# Mutating a minibinder against a Halobacteriales Roadblock/LAMTOR2 domain protein

The binder covers a β-strand of the target, a Roadblock/LAMTOR2 domain-containing protein from Halobacteriales, together with the neighbouring helices and a loop. This surface mixes exposed backbone, hydrophobic side chains and many acidic residues. Every structure and binding outcome described here is computed, and none is measured.

Target sequence: MDDRIETLVDLLESQAGDGLRGVFYGDFRERDYAIAHASEDALEGYEPGHVDEVVDEVVLDVLSADRKEALHDPVGPLRCTVEVYDDGVNVIVLGYEDAPTIFVGLDGDVSNVTPVLEAVQETLA

Starting minibinder, 67 residues: SKKEYRWKMRYGGKTLEFLRVKLKKLTEESVERFTKKFLPPGTTATVYVYDPKTDDLLLEVEVVVPN

Modelled complex:
Amino acid sequence: MDDRIETLVDLLESQAGDGLRGVFYGDFRERDYAIAHASEDALEGYEPGHVDEVVDEVVLDVLSADRKEALHDPVGPLRCTVEVYDDGVNVIVLGYEDAPTIFVGLDGDVSNVTPVLEAVQETLA
Amino acid sequence: SKKEYRWKMRYGGKTLEFLRVKLKKLTEESVERFTKKFLPPGTTATVYVYDPKTDDLLLEVEVVVPN
Repeated sequence: MDDRIETLVDLLESQAGDGLRGVFYGDFRERDYAIAHASEDALEGYEPGHVDEVVDEVVLDVLSADRKEALHDPVGPLRCTVEVYDDGVNVIVLGYEDAPTIFVGLDGDVSNVTPVLEAVQETLA
Repeated sequence: SKKEYRWKMRYGGKTLEFLRVKLKKLTEESVERFTKKFLPPGTTATVYVYDPKTDDLLLEVEVVVPN
């Protein structure tokens, strides 16, 4: 798994360059996660414990996905949640079965969303 | 320019693993500053920073996150 995650990070860096802020992966329901990519610049100005709070929000997103899937059952499982901010984009790619959930933090360029989904498909599916 | 490091944080019997951490400079101050973003207030952690190519231990820092 870690070898495939390192390949994913290489691909994401080649696509987004300095726009790649962070990559977390694992089983967020159990708070069993690792950080595949992080940079000092992306966390500048945040208070102590900020990332721990980001993980709390990812846990909530994963839990809420069950309800969204039930509501939209005919279109199949939820693959991805995207949060677009003025200066940032978060992409949460949901894992199936034994695959990890992937959190990708990016700059505000929304054109990065599709490449992130494709990169995860190519490396982890 | 930033350099990449492999990193571990150990606190309270837990380990948080980092495959790639990008820092401008590897110093005790930069490690403390970065580590505090990942841990709750009041936590004490030991941070191990490794060269990603050689796996040599480059720095070992004890970090106390203020209350």

In the starting model, binder residues 17–22 pair with the backbone of target residues 35–40, and a binder helix rests against target residues 38–51. Each step applies script-chosen mutations to the current lead, the best design so far. Mutations always refer to the binder.

Step 1. R20Y and V21M alter the binder's third strand. R20 packs on target V9, forms salt bridges with D10 and E13, and pairs with the backbone of A36 and A38; V21 only grazes target A38. Relative to the starting design, the pair is predicted to strongly disfavor complex formation. No reliable binding mode emerges. Losing arginine's charge beside an acidic helix is a plausible cause, although V21M may contribute.

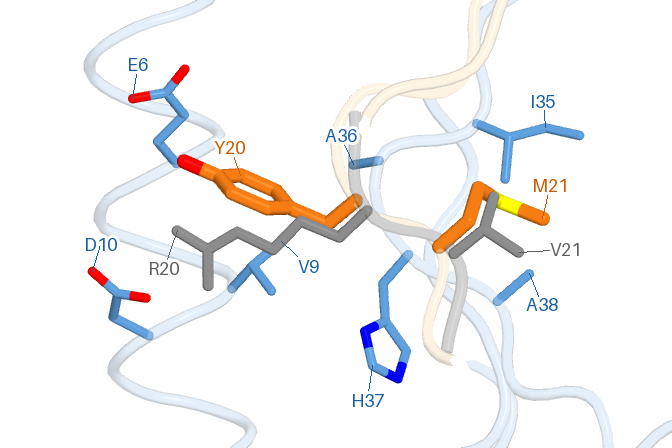
R20Y and V21M near target V9, D10, A36 and A38, with old side chains in gray, new ones in orange and target residues in blue. These views use one predicted model apiece and draw its polar contacts as dashes; a bond that most other predictions lack is treated as absent in the text.

Step 2. R6K changes a first-strand residue with no stable target contact. Judged against the current lead, it confers essentially no change in predicted binding and is not retained. Lysine also makes no lasting contact, as might be expected of a conservative exchange outside the interface.

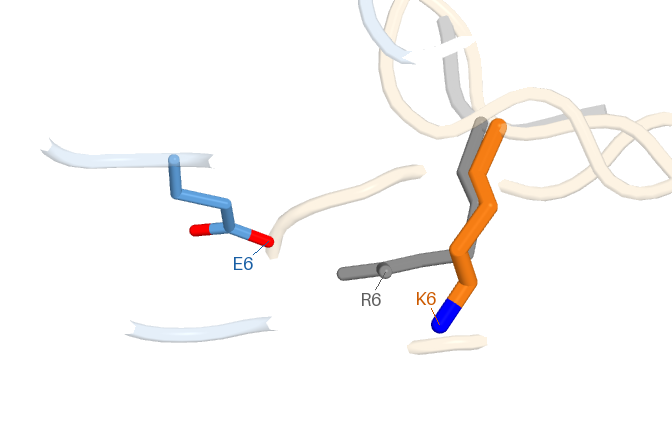
R6K with target E6.

Step 3. F18V and L23R replace residues that pack on target I35 and E40, respectively. The variant is predicted to be a much weaker binder than the current lead. The model cannot place it with confidence. Valine may be too short to cover I35, but its effect cannot be separated from that of L23R.

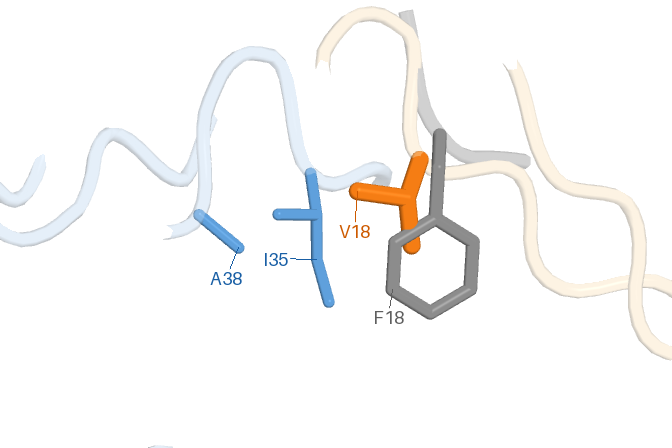
F18V near target I35 and A38.

Step 4. F18Y, K24V and K37N are made together. F18 rests on target I35, and K24 bonds to target E40 and D41. K37 packs on target L43 and Y46, hydrogen-bonds to their backbone, and pairs main chain to main chain with H50 and V51. The modelled interface is likely far worse than the current lead's, with no dependable pose. Asparagine probably lacks lysine's reach, and removing positive charges may also hurt on this acidic surface.

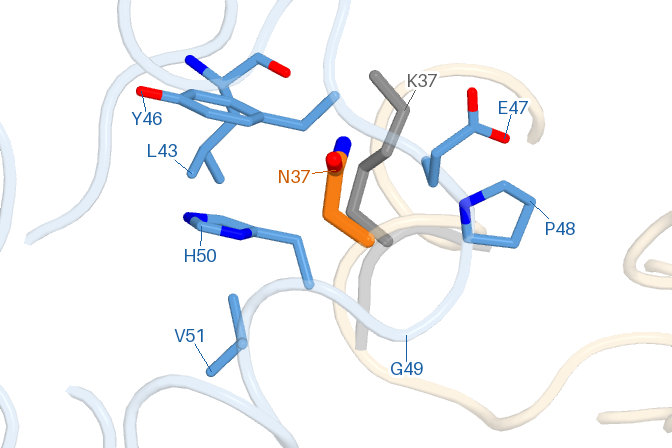
K37N beside target L43, Y46, H50 and V51.

Step 5. G12N, L19P and R33N are combined. G12 has no persistent contact, L19 packs on target I5, Y25 and A36 and bonds to the I35 backbone, and R33 forms a salt bridge with target E40. According to the prediction, the variant binds far worse than the current lead. No credible complex forms. Proline lacks an amide hydrogen and could disrupt strand pairing, while R33N removes a complementary charge.

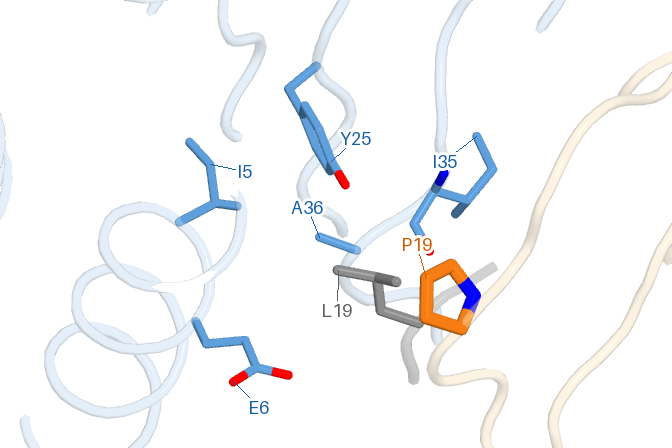
L19P among target I5, Y25, I35 and A36.

Step 6. L19M is paired with F38W. L19 sits against target I5, Y25 and A36, and F38 against target I35, L43 and V51. The pair seems to disfavor complex formation in the model, and the lead stands. M19 loses I5, whereas W38 adds target F24 and A38. Elsewhere, binder K2 and K24 lose target D41, and binder K22 loses S39. The bulky indole may shift the binder, though neither mutation is tested alone.

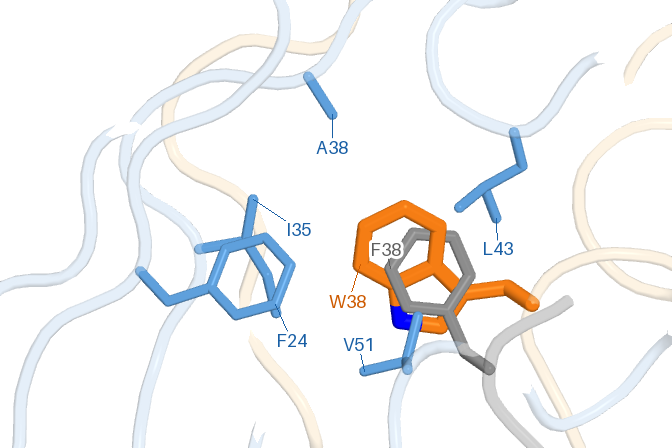
F38W among target F24, I35, A38, L43 and V51.

Step 7. K36Q changes a helix residue whose only contact is a backbone hydrogen bond with target G49. It confers improved predicted binding, and the variant becomes the current lead. Q36 keeps that bond, binder P66 gains packing on target P48, and binder L39 loses its backbone bond to G49. The helix end may settle differently against the loop, but the contacts do not clearly explain the gain.

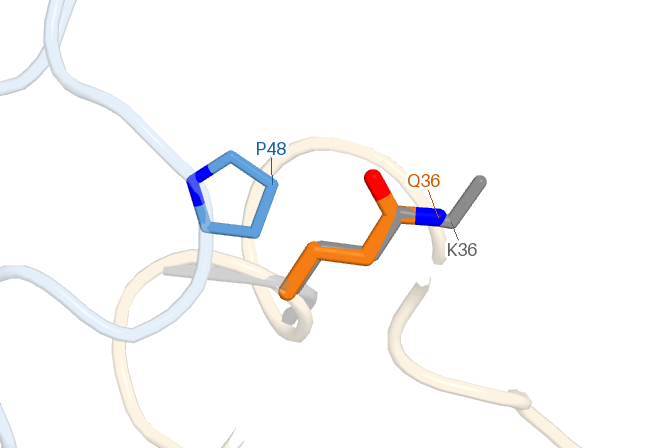
K36Q near target P48.

Step 8. L19K is combined with K24R. L19 packs on target I5, Y25 and A36, while K24 now makes only a backbone hydrogen bond to target E40. This variant is predicted to be much weaker than the current lead. R24 forms salt bridges with target D41 and E44, and K19 with D2. However, K19 gives up I5 and Y25, and binder F38 leaves target I35. The new charge pairs apparently cannot offset the lost hydrophobic packing.

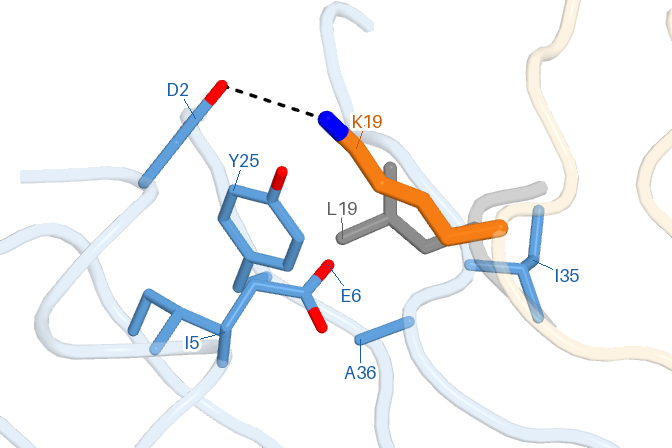
L19K near target D2, I5, Y25 and A36.

Step 9. L16E, Q36Y and P40R replace residues that respectively pack on target Y33 and I35, bond to the G49 backbone, and pack on D52. The predicted interface is likely much poorer than the current lead's. The pose becomes uncertain. A carboxylate is a poor match for Y33 and I35, making L16E a suspect, although either change near the helix end could also be responsible.

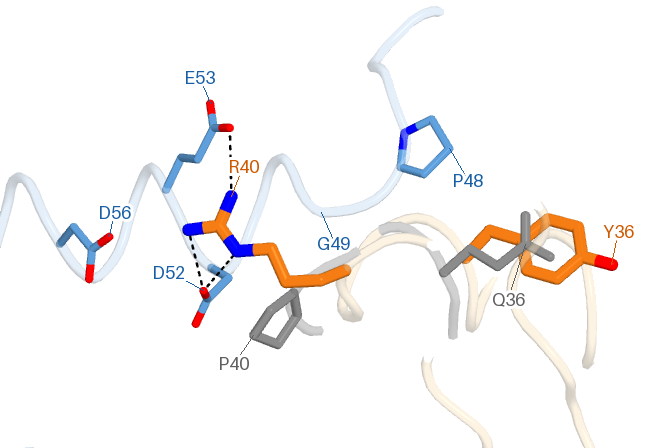
P40R and Q36Y near target P48, G49 and D52.

Step 10. K37R alters the lysine that packs on target L43 and Y46 and hydrogen-bonds to their backbone. According to the prediction, it binds far worse than the current lead. R37 keeps the hydrogen bonds, and binder L39 regains its bond to target G49, but packing on Y46 disappears. Because charge is preserved, shape is the likely issue: the broad guanidinium group may fit this loop less well than lysine's slender tip.

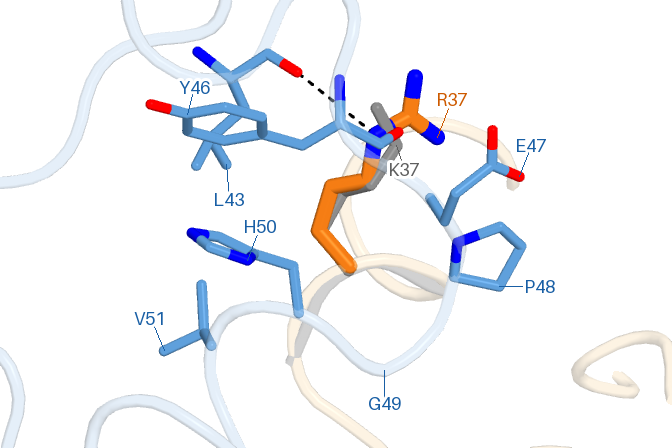
K37R beside target L43, Y46, H50 and V51.

Step 11. L19K, Q36K and P66E are introduced together. L19 contacts target I5, Y25, I35 and A36, Q36 bonds to G49, and P66 packs on P48. The combination is predicted to strongly disfavor complex formation. K19 again reaches target D2 but loses I5 and Y25. E66 makes no stable contact, and binder P40 leaves target D52. Lost packing and the reversal of step 7 probably both contribute.

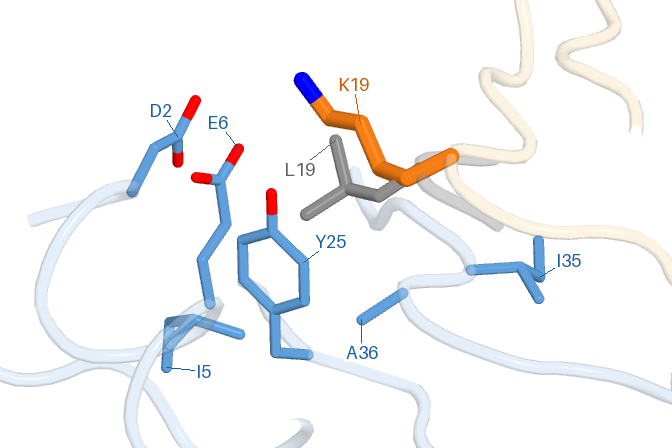
L19K with target D2, I5, Y25, I35 and A36.

Step 12. K24R is paired with F38I. K24 bonds through its backbone to target E40, and F38 packs on target I35, L43 and V51. The pair confers improved predicted binding, and both mutations carry forward. R24 adds salt bridges with target D41 and E44. I38 keeps only V51 among its packing partners but gains a backbone hydrogen bond with D52, perhaps because a smaller side chain lets the main chains approach. Either mutation could supply the gain, which points to L19K as the liability in step 8.

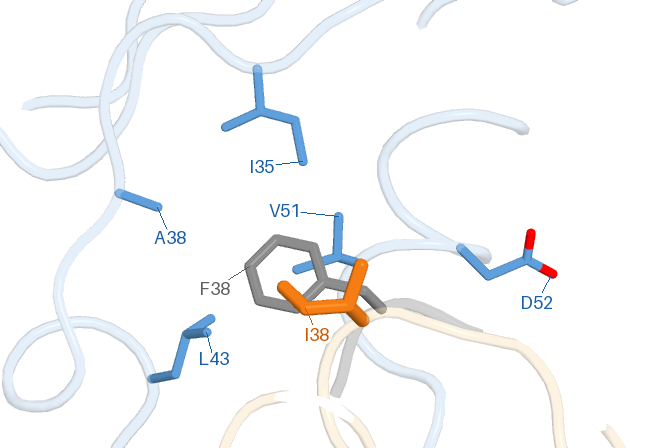
F38I among target I35, L43, V51 and D52.

Step 13. F18L replaces the aromatic ring that rests on target I35. The variant is predicted to be the stronger binder and becomes the current lead. L18 still packs on I35, binder I38 now joins it there, and binder R20 gains a salt bridge with target E6. Leucine may allow closer seating while retaining a reach that valine lacks.

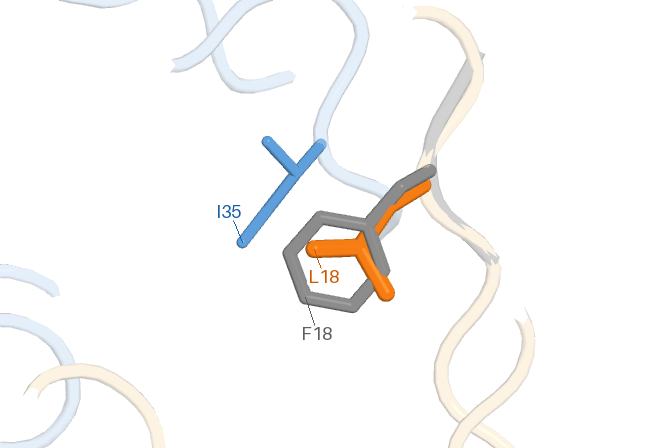
F18L against target I35.

Step 14. W7M, E17K and P41K are combined. W7 has no stable contact, E17 pairs with the backbone of target I35, and P41 brushes target P48 and G49. The modelled interface is likely better than the current lead's, and all three are retained. K17 keeps the pairing, packs on target A34 and forms a salt bridge with D2. K41 packs on P48, while M7 stays out of contact. Added positive charge plausibly suits this acidic target, but no mutation is isolated.

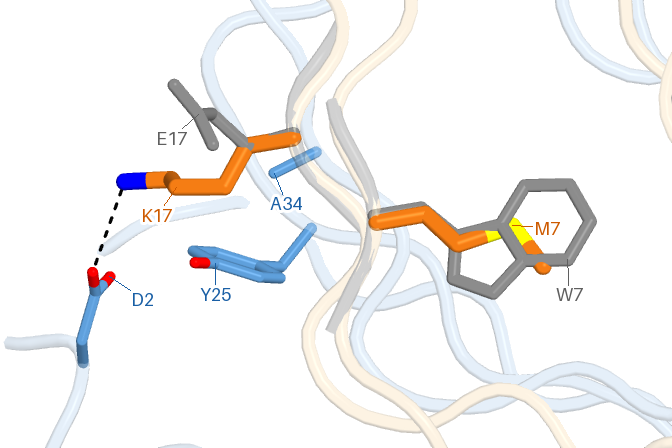
E17K and W7M with target D2, Y25 and A34.

Step 15. L18E, L19I and F34V replace residues that pack, respectively, on target I35, on Y25 and A36, and on A38 and L43. According to the prediction, the variant binds far worse than the current lead. E18 scarcely reaches I35. I19 packs on I35 but loses the backbone bond and its former packing partners, and V34 moves to target E40. Binder L16 also loses target Y33 and I35, suggesting that the paired strand is displaced.

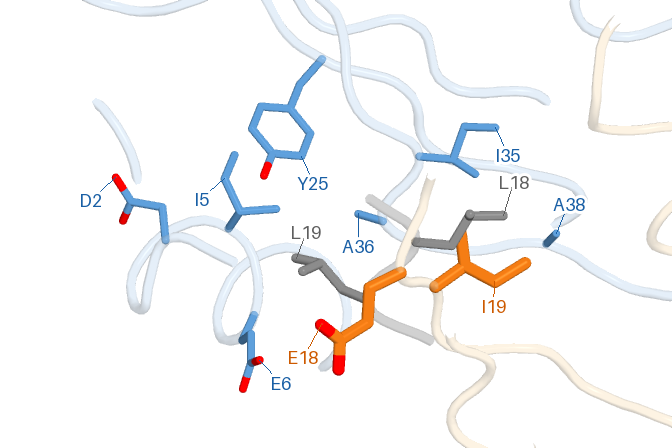
L19I and L18E near target Y25, I35 and A36.

Step 16. L23V, R24N and F34L are made together. L23 skims target E40, R24 contacts E40 and forms salt bridges with D41 and E44, and F34 packs on target A38 and L43. They seem to leave predicted complex formation largely unaffected, and the lead stands. N24 keeps the backbone bond to E40 and hydrogen-bonds to D41, while V23 and L34 make only glancing contacts. Binder I38 shifts from target I35 to L43. The salt bridges of R24 therefore appear dispensable in this setting.

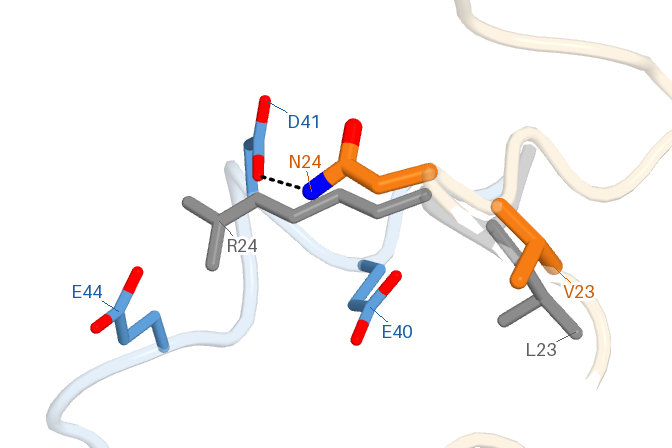
R24N and L23V near target E40, D41 and E44.

Step 17. L18N and R24K replace the leucine on target I35 and the arginine at target E40, D41 and E44. Judged against the current lead, they confer sharply diminished predicted binding. K24 keeps the salt bridges, but N18 only grazes the target, and binder K17 loses target D2, A34 and its backbone bond with I35. Since position 24 tolerates asparagine in step 16, the polar residue at 18 is the likelier cause.

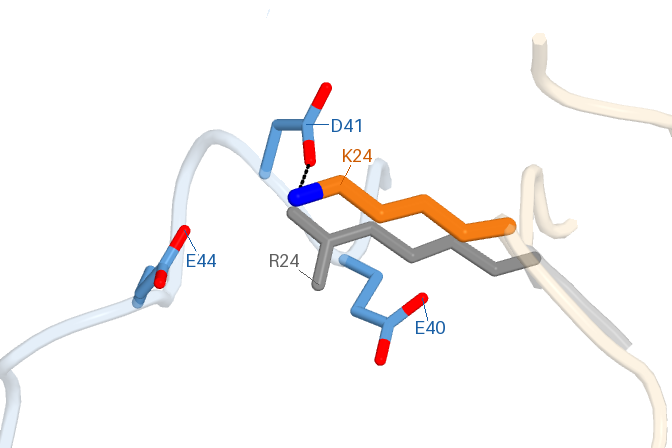
R24K near target E40, D41 and E44.

Step 18. I38F restores phenylalanine where isoleucine packs on target I35 and V51 and bonds to the D52 backbone. The variant is predicted to be weaker than the current lead. F38 adds packing on target A38 and L43 but loses the D52 bond. This single change supports a contribution from F38I in step 12 and suggests that close backbone approach matters more here than broader packing.

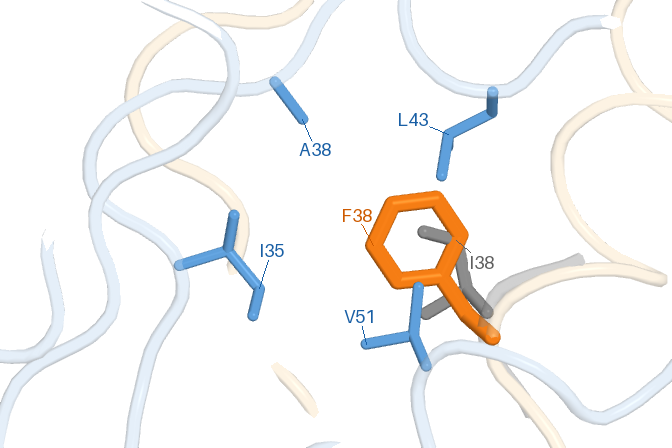
I38F among target I35, A38, L43 and V51.

The best design overall comes from step 14 and carries W7M, E17K, F18L, K24R, K36Q, F38I and P41K. It is predicted to bind far better than the starting design, with a confidently modelled interface.

Final sequence: SKKEYRMKMRYGGKTLKLLRVKLRKLTEESVERFTQKILPKGTTATVYVYDPKTDDLLLEVEVVVPN

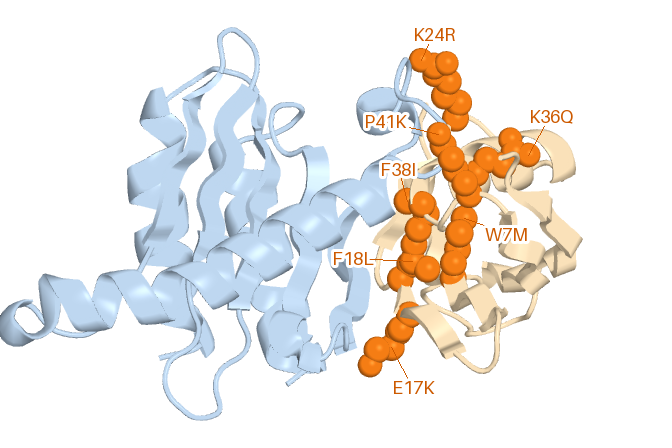
The final complex, with the target in pale blue, the binder in pale orange and side chains that differ from the start as orange spheres.

The predictions favor a binder that pairs with the backbone of target residues 35–40 through positions 17, 19, 20 and 22, and covers the adjacent hydrophobic surface with medium-sized aliphatic side chains. Binder L16 and L18 rest on target I35, and L19 on Y25 and A36. Variants with polar residues at these positions all fare poorly, as does every replacement of L19, although each includes other mutations.

Around this core, the favored design meets acidic residues with basic ones: binder K17 faces target D2, R20 faces E6, D10 and E13, K22 faces E13, and R33 faces E40. Position 24 accepts arginine or asparagine beside target D41.

In the binder's helix, the predictions prefer glutamine to lysine at 36, lysine to arginine at 37 against target L43 and Y46, and isoleucine to an aromatic ring at 38 beside target V51 and D52. They argue against interrupting the strand pairing, adding bulk at 37 or 38, and trading hydrophobic packing for a salt bridge.